# A nanobody against an anti-sigma factor antagonist

The site posed a problem of mixed chemistry. On this anti-sigma factor antagonist from Succinivibrionaceae, leucines and a phenylalanine shared a surface with aspartates and small polar residues. Covering hydrocarbon is generally favorable, but stripping water from a carboxylate is costly unless another partner replaces it, and a binder had to manage both.

Target sequence: MQVTTSKLENKTLFAIDGRIDATTAPQLENTMLGKTQEASEAVLVDFSNVEYISSAGLRTMLKLAKLCNSKKLALRLFGLKPNVLEVFKVSGFSGIIKINADLNEALSSL

Starting nanobody: QVQLQESGGGLVQPGGSLRLSCAASGTSSSLNSMGWYRQAPGKERELVASIYPIKVPAYAESVEGRFTISRDNVKNTLYLQMNSLKPEDTAMYYCRDRTSGSWGQGTQVTVSS

Predicted complex (target, then binder):
Amino acid sequence: MQVTTSKLENKTLFAIDGRIDATTAPQLENTMLGKTQEASEAVLVDFSNVEYISSAGLRTMLKLAKLCNSKKLALRLFGLKPNVLEVFKVSGFSGIIKINADLNEALSSL
Amino acid sequence: QVQLQESGGGLVQPGGSLRLSCAASGTSSSLNSMGWYRQAPGKERELVASIYPIKVPAYAESVEGRFTISRDNVKNTLYLQMNSLKPEDTAMYYCRDRTSGSWGQGTQVTVSS
Repeated sequence: MQVTTSKLENKTLFAIDGRIDATTAPQLENTMLGKTQEASEAVLVDFSNVEYISSAGLRTMLKLAKLCNSKKLALRLFGLKPNVLEVFKVSGFSGIIKINADLNEALSSL
Repeated sequence: QVQLQESGGGLVQPGGSLRLSCAASGTSSSLNSMGWYRQAPGKERELVASIYPIKVPAYAESVEGRFTISRDNVKNTLYLQMNSLKPEDTAMYYCRDRTSGSWGQGTQVTVSS
């Protein structure tokens, strides 16, 4: 599992590659929560190369959502593969975290 | 099918610079998210930098400030400018179309005095 960070104007963008499970979620959490402390407008998360997400990964995304809410930052996830999107839907997370098809749609929703 | 061919690798001294190129053919790679990955001997392949169709770059923390990813949509070419190279940057560097999942063959970068 790999994560990269970019700055797009006043937005922070994370790109995640691979599996988000109990063994990889702590690294992802540390990076995202740490970098989000410096964010100013919005946090965007690219899931297009995420193959799998476990309950540990979902809890990590919830922590990110809570941090963004407390800092009044918009949060958008995008590019979820069908199997990963289904996990978000079944778990009820799609009603809590805004999910878009791609980067352009996520940016337009802000 | 997207076909990717890397070039520009070589041997360079610490502190030096290299510019990698990745020629894309076969489809509209200009519409895809692209990336550079690297793999040192005995290590997993890691994402180093990526760039979106709207030319938004992203970097791993280990290379931020030293590496610059860019793309030329007219030439269908992806670039990685690597400055202030360190011995730990020694690896096989791979170009990837992150939308289609296609990989290039790799180009070796060796940073040694």

All structures and outcomes here were computed, so they are plausible predictions that no measurement has verified. Numbering ran sequentially along each chain, without an antibody scheme. Each trial modified the best design so far, called the reference, and was compared with it.

## CDR2 and the CDR3 arginines

Trial 1 made three swaps in the binder's CDR2: serine 50 to glutamate, tyrosine 52 to alanine and valine 56 to glutamine. Ser50 had grazed target Thr4, and Val56 had rested on Leu8. Tyr52 had lain against target Leu13, Phe78 and Leu103, touching and hydrogen-bonding to Asp46. Together, the swaps were predicted to disfavor binding. No reliable complex emerged. Lost hydrophobic cover was a plausible cause, though no single swap could be blamed.

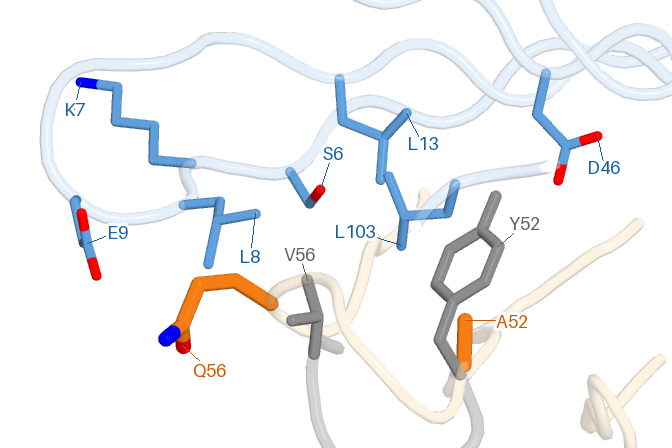
Tyrosine 52 to alanine and valine 56 to glutamine near target Leu8, Leu13, Asp46 and Leu103, with old side chains gray, new ones orange and target residues blue. In every panel, a dashed line is a polar contact in that particular model; the text counts only contacts that most of the models share.

Trial 2 combined tyrosine 52 to arginine with two CDR3 swaps, arginine 96 to alanine and arginine 98 to lysine. Both arginines had formed salt bridges with target Asp17, and Arg96 had also hydrogen-bonded to Asn49. Per the model, the set probably impaired recognition of the target. The binder's position was left uncertain, perhaps because the hydrophobic and charged contacts were disturbed at once.

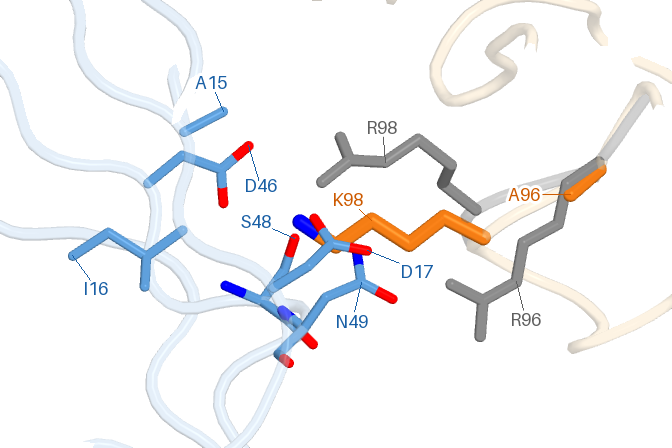
Arginine 98 to lysine and arginine 96 to alanine near target Asp17, Asp46 and Asn49.

Trial 3 changed tyrosine 52 to valine, alanine 58 to tyrosine and arginine 96 to asparagine. Ala58, in CDR2, had sat against target Thr4 and Ser6. With these swaps in place, modelled engagement was worse than for the reference. No dependable arrangement was found. A large ring at 58 may have crowded the target strand, but the other swaps also removed a ring and a charge.

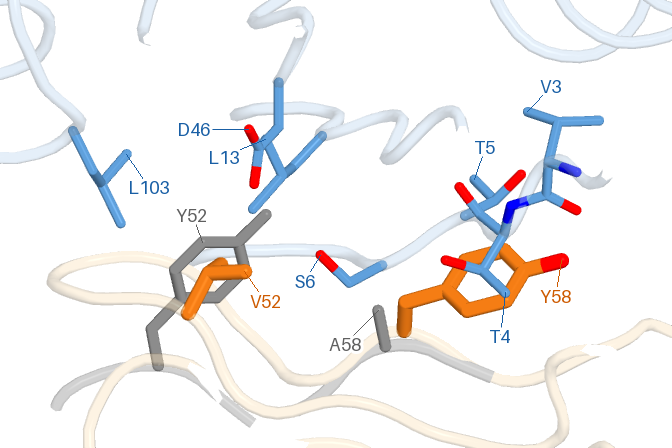
Tyrosine 52 to valine and alanine 58 to tyrosine near target Thr4, Ser6, Leu13 and Asp46.

Trial 4 took tyrosine 52 to arginine, valine 56 to isoleucine and arginine 98 to tyrosine, altering the partners of target Asp46, Leu8 and Asp17, respectively. The predicted outcome for engagement was a loss. The model could not place this variant with confidence, and the conservative swap at 56 could not be judged apart from its companions.

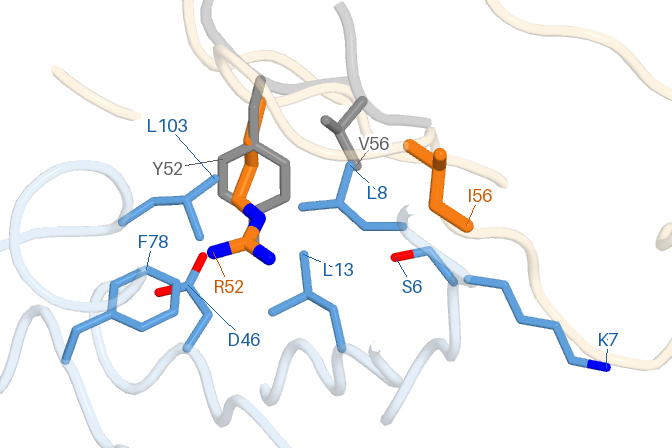
Tyrosine 52 to arginine and valine 56 to isoleucine near target Leu8, Leu13, Asp46 and Phe78.

Trial 5 isolated arginine 96 to alanine, at the residue that had bonded to target Asp17 and Asn49. This CDR3 swap was expected to disfavor binding. It gave no trustworthy complex. A methyl group offers neither charge nor hydrogen bonds, and Arg98 apparently could not make up the difference.

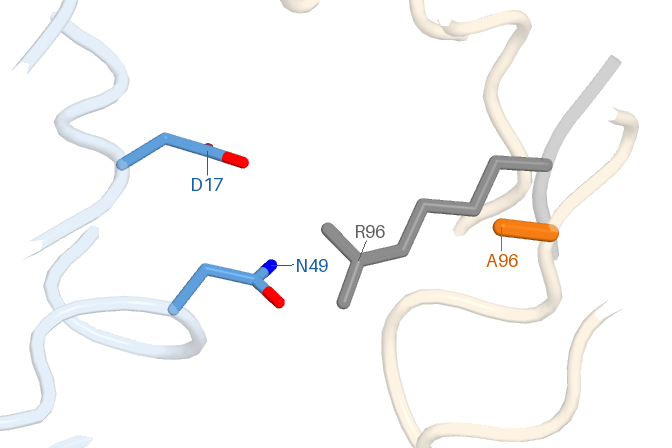
Arginine 96 to alanine beside target Asp17 and Asn49.

Trial 6 made only tyrosine 52 to arginine, replacing the ring that had spanned target Leu13, Asp46, Phe78 and Leu103. Per the model, this probably impaired recognition. The docking was unresolved. Arginine could in principle pair with Asp46, but a flexible, charged side chain likely suited the hydrophobic neighbors poorly.

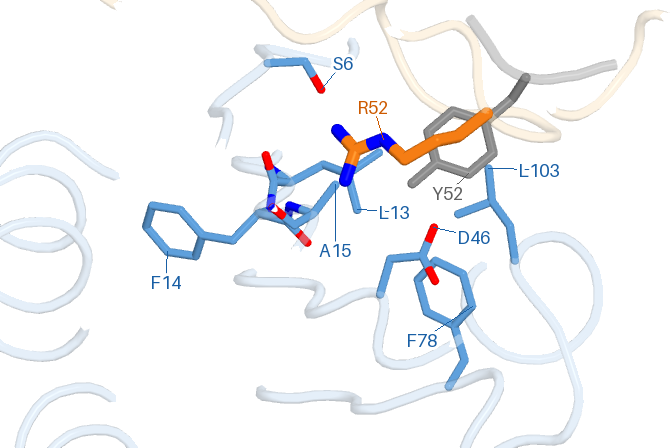
Tyrosine 52 to arginine among target Leu13, Asp46, Phe78 and Leu103.

Trial 7 combined tyrosine 52 to serine, proline 57 to lysine and arginine 98 to lysine. Pro57, in CDR2, had made a backbone hydrogen bond to target Ser6. With this set in place, the target was predicted to be engaged less well than by the reference. No clear binding mode appeared. Serine kept a hydroxyl without tyrosine's reach, and removing proline may have loosened the loop, but the effects were inseparable.

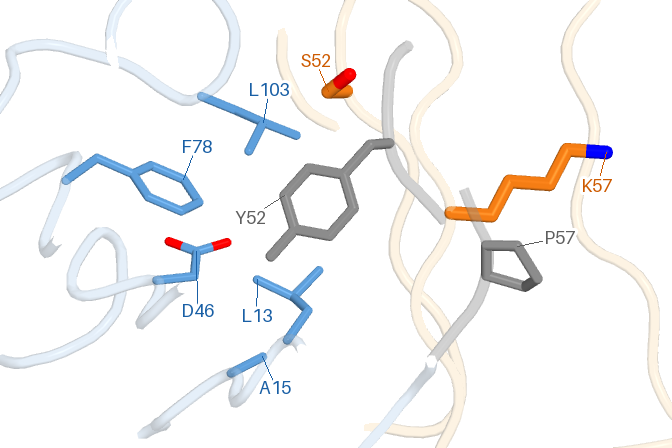
Tyrosine 52 to serine and proline 57 to lysine, with target Leu13, Asp46, Phe78 and Leu103.

Trial 8 changed isoleucine 54 to valine, tyrosine 59 to phenylalanine and arginine 98 to histidine. In CDR2, Ile54 had touched target Leu103, and Tyr59 had paired backbone to backbone with Thr5. The computed outcome was a loss of engagement, with no credible complex. Histidine, shorter and mostly neutral, may have failed to replace the salt bridge to Asp17, though it was not tested alone. The starting design was still the reference.

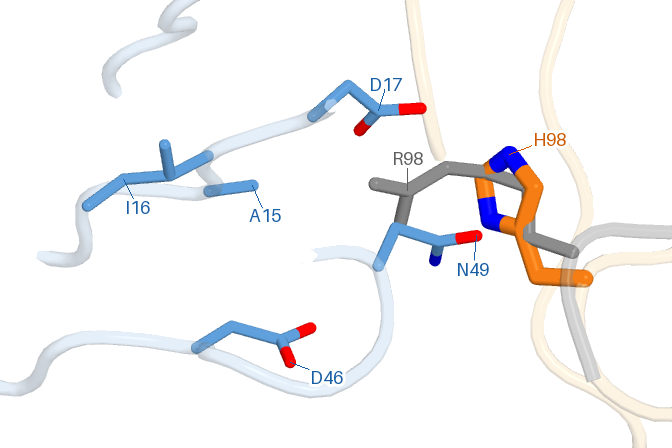
Arginine 98 to histidine near target Asp17, Asp46 and Asn49.

## CDR1 and the length of CDR2

Trial 9 made serine 29 to isoleucine, isoleucine 54 to threonine and alanine 58 to threonine. Ser29, in CDR1, had no lasting target contact, while Ile54 had met target Leu103 and Ala58 had met Thr4 and Ser6. The set was predicted to favor binding and became the reference.

Binder Ile29 stayed clear of the target, and Thr54 only brushed Leu103 and Asn104. Thr58 hydrogen-bonded to target Thr4 and nestled against Thr4, Thr5, Ser6 and Leu13, while framework Leu47 gained contact with Asp17. Threonine's hydroxyl and methyl plausibly suited this partly polar strand, but the credit belonged to the three swaps jointly.

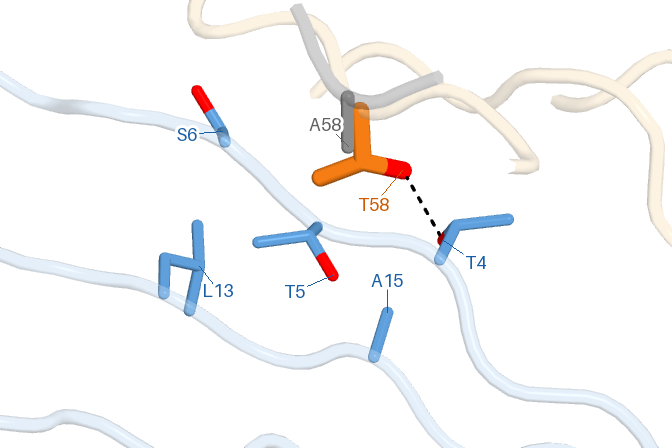
Alanine 58 to threonine beside target Thr4, Thr5, Ser6 and Leu13.

Trial 10 changed tyrosine 52 to leucine, again at the ring bonded to target Asp46. Per the model, this probably impaired recognition severely. No convincing complex remained. Hydrophobicity alone seemed insufficient, since leucine lacks both the flat ring and a donor for the carboxylate.

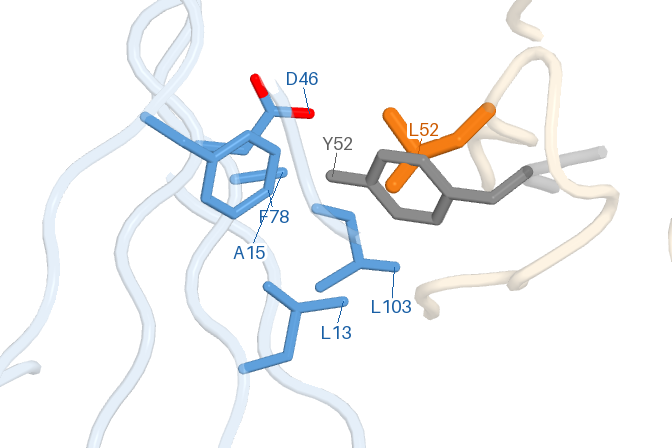
Tyrosine 52 to leucine among target Leu13, Asp46, Phe78 and Leu103.

Trial 11 changed tyrosine 59 to histidine, where the binder's backbone had bonded to target Thr5. With histidine in place, predicted engagement was better than for the reference, and the swap was kept.

His59 touched target Thr5 and Ser6 only lightly. Framework Glu44 now lay against target Gln2 and hydrogen-bonded to it and to the Met1 backbone. The binder lost the contacts of Glu46 with Gln2, Leu47 with Asp17 and Pro57 with Ser6. This suggested a shift in how the binder sat, and histidine's own contacts did not explain the gain.

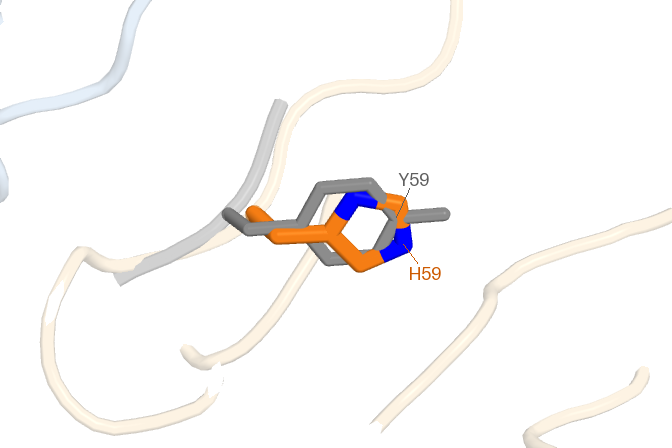
Tyrosine 59 to histidine, with the old binder laid onto the new pose and no target residue close enough to draw.

Trial 12 made valine 56 to isoleucine alone, at the residue resting on target Leu8. The modelled outcome for engagement was an improvement, and it was carried forward. Ile56 reached both Leu8 and the helix residue Leu103, so the extra carbon probably helped fill the space between them. Elsewhere, binder Arg98 gained contact and a backbone hydrogen bond with target Asn49, while Tyr52 lost touch with Leu13.

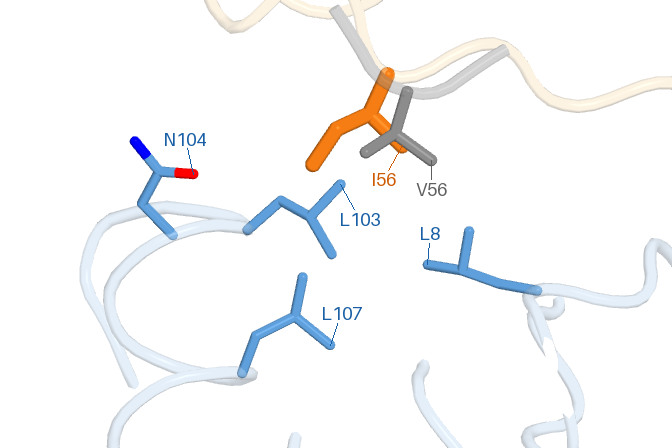
Valine 56 to isoleucine near target Leu8, Leu103, Asn104 and Leu107.

Trial 13 changed serine 33 to threonine in CDR1, where the serine had no persistent target contact. The swap was predicted to favor binding strongly and joined the reference. Thr33 made no steady contact either. Binder Arg98 gained a hydrogen bond to target Ser48 and no longer leaned on Asn49, although it still hydrogen-bonded there. The branched side chain may have steadied nearby loops, but the contacts did not account for so large an effect.

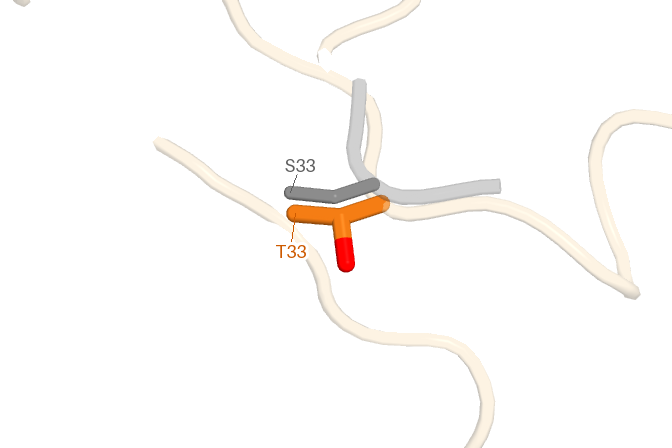
Serine 33 to threonine, with no target residue near enough to be shown.

## The target's aspartates and first strand

Trial 14 changed tyrosine 52 to isoleucine. In this reference, Tyr52 had hydrogen-bonded to target Asp46 and pressed against Asp46, Phe78 and Leu103. Per the model, the swap probably did great harm to recognition. The binder had no well-defined placement. As with leucine, an aliphatic side chain apparently could not replace the ring and its hydroxyl.

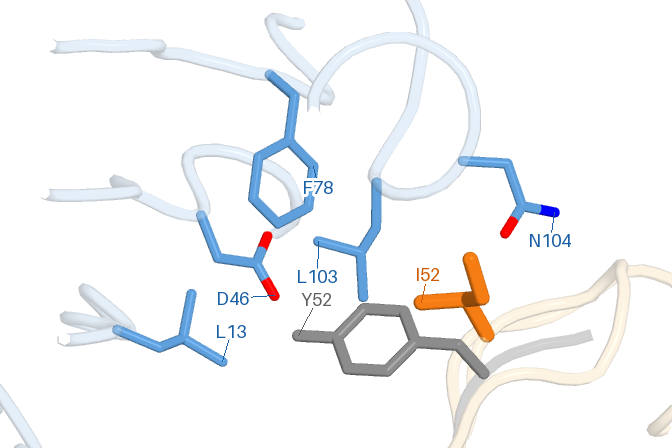
Tyrosine 52 to isoleucine among target Leu13, Asp46, Phe78 and Leu103.

Trial 15 changed tyrosine 52 to tryptophan, starting from those same contacts. With tryptophan in place, computed engagement was worse than for the reference. Trp52 still met target Phe78 and Leu103 but lost Asp46. Binder Thr58 gained contact with Leu8 and Leu13, and Arg98 lost its bond to Ser48. An aromatic ring thus seemed to satisfy the hydrophobic patch, while the aspartate was better served by tyrosine's hydroxyl.

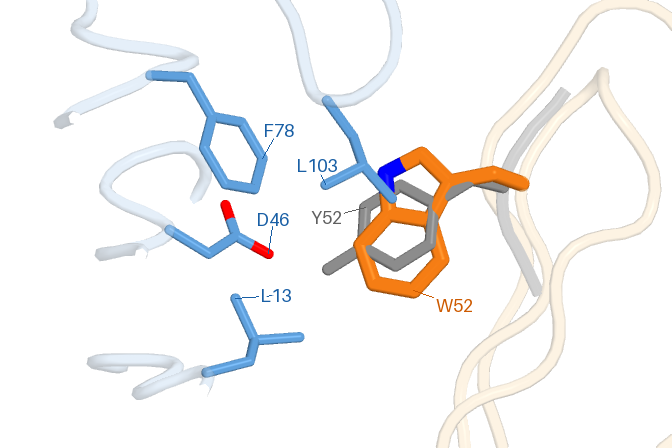
Tyrosine 52 to tryptophan among target Leu13, Asp46, Phe78 and Leu103.

Trial 16 reverted histidine 59 to tyrosine. His59 had skimmed target Thr5, Ser6 and Lys7. The predicted outcome was essentially no change, and the reference kept histidine. Tyr59 made a backbone hydrogen bond to target Ser6, while framework Glu61 lost its backbone pairing with Thr5. The two may have offset each other, and histidine's earlier advantage appeared to depend on the surrounding sequence.

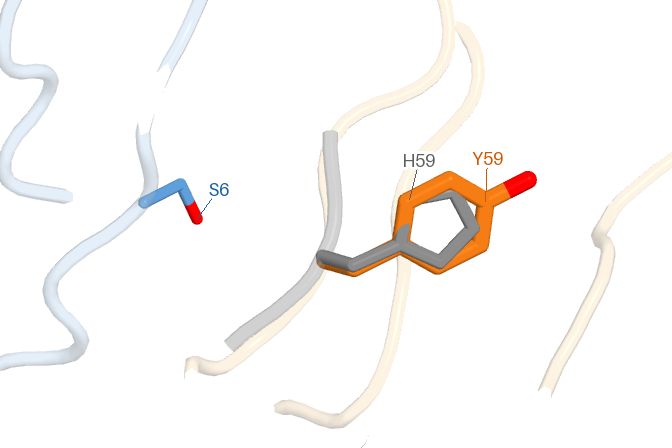
Histidine 59 to tyrosine beside target Ser6.

Trial 17 combined threonine 58 to glycine, arginine 96 to phenylalanine and arginine 98 to histidine. Thr58 had lightly touched target Ser6 and Leu13, and Arg96 had formed a salt bridge with Asp17. Arg98 had by then paired with Asp46 and hydrogen-bonded to Ser48 and Asn49. The set was predicted to disfavor binding strongly. No reliable complex was obtained. Depriving both aspartates of their charged partners was a likely cause, although glycine may have contributed.

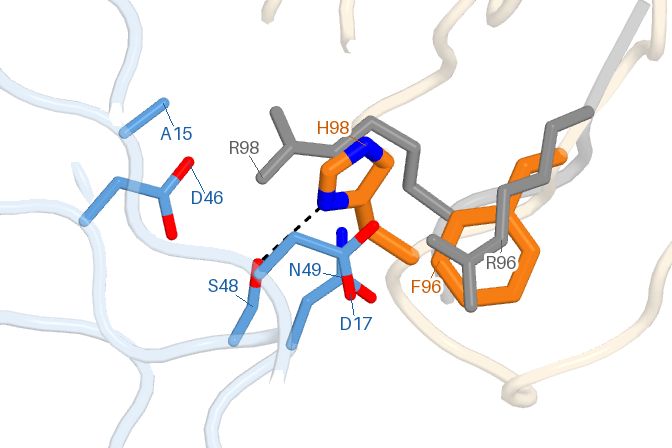
Arginine 98 to histidine and arginine 96 to phenylalanine near target Asp17, Asp46, Ser48 and Asn49.

## The whole interface

The best design came from trial 13 and carried Ile29, Thr33, Thr54, Ile56, Thr58 and His59. It was predicted to bind far better than the start, with a confidently modelled interface.

Final nanobody: QVQLQESGGGLVQPGGSLRLSCAASGTSISLNTMGWYRQAPGKERELVASIYPTKIPTHAESVEGRFTISRDNVKNTLYLQMNSLKPEDTAMYYCRDRTSGSWGQGTQVTVSS

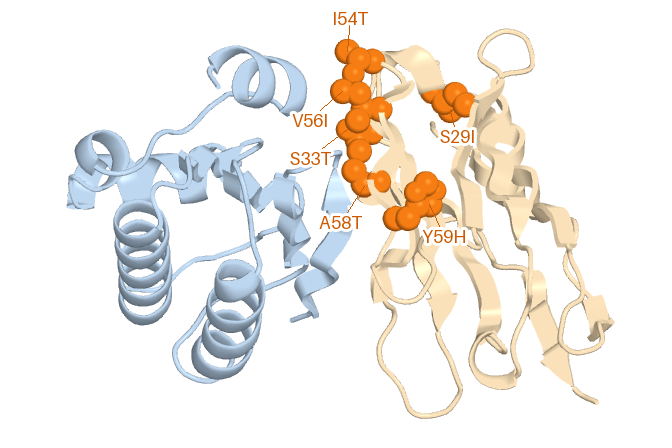
The final complex, with the target pale blue, the binder pale orange and side chains that differ from the start as orange spheres.

The predictions favored tyrosine at binder position 52, its ring against target Phe78 and Leu103 and its hydroxyl on Asp46. They also favored arginine at 96 for Asp17, and isoleucine over valine at 56 to span Leu8 and Leu103. Arg98 served Asp46 and the Ser48–Asn49 loop, although it was never swapped alone. The framework completed the modelled interface, with Tyr37 on target Asp17, Glu44 on Gln2, Leu47 on Thr4, and Glu61 on Thr5 and Lys35.

Threonine was favored at binder position 33 despite making no steady contact, while Ile29, Thr54 and Thr58 were supported only as a group. Position 59 ultimately accepted histidine or tyrosine. The predictions argued against aliphatic, charged or larger side chains at 52, and against removing the positive charges that faced the target's aspartates.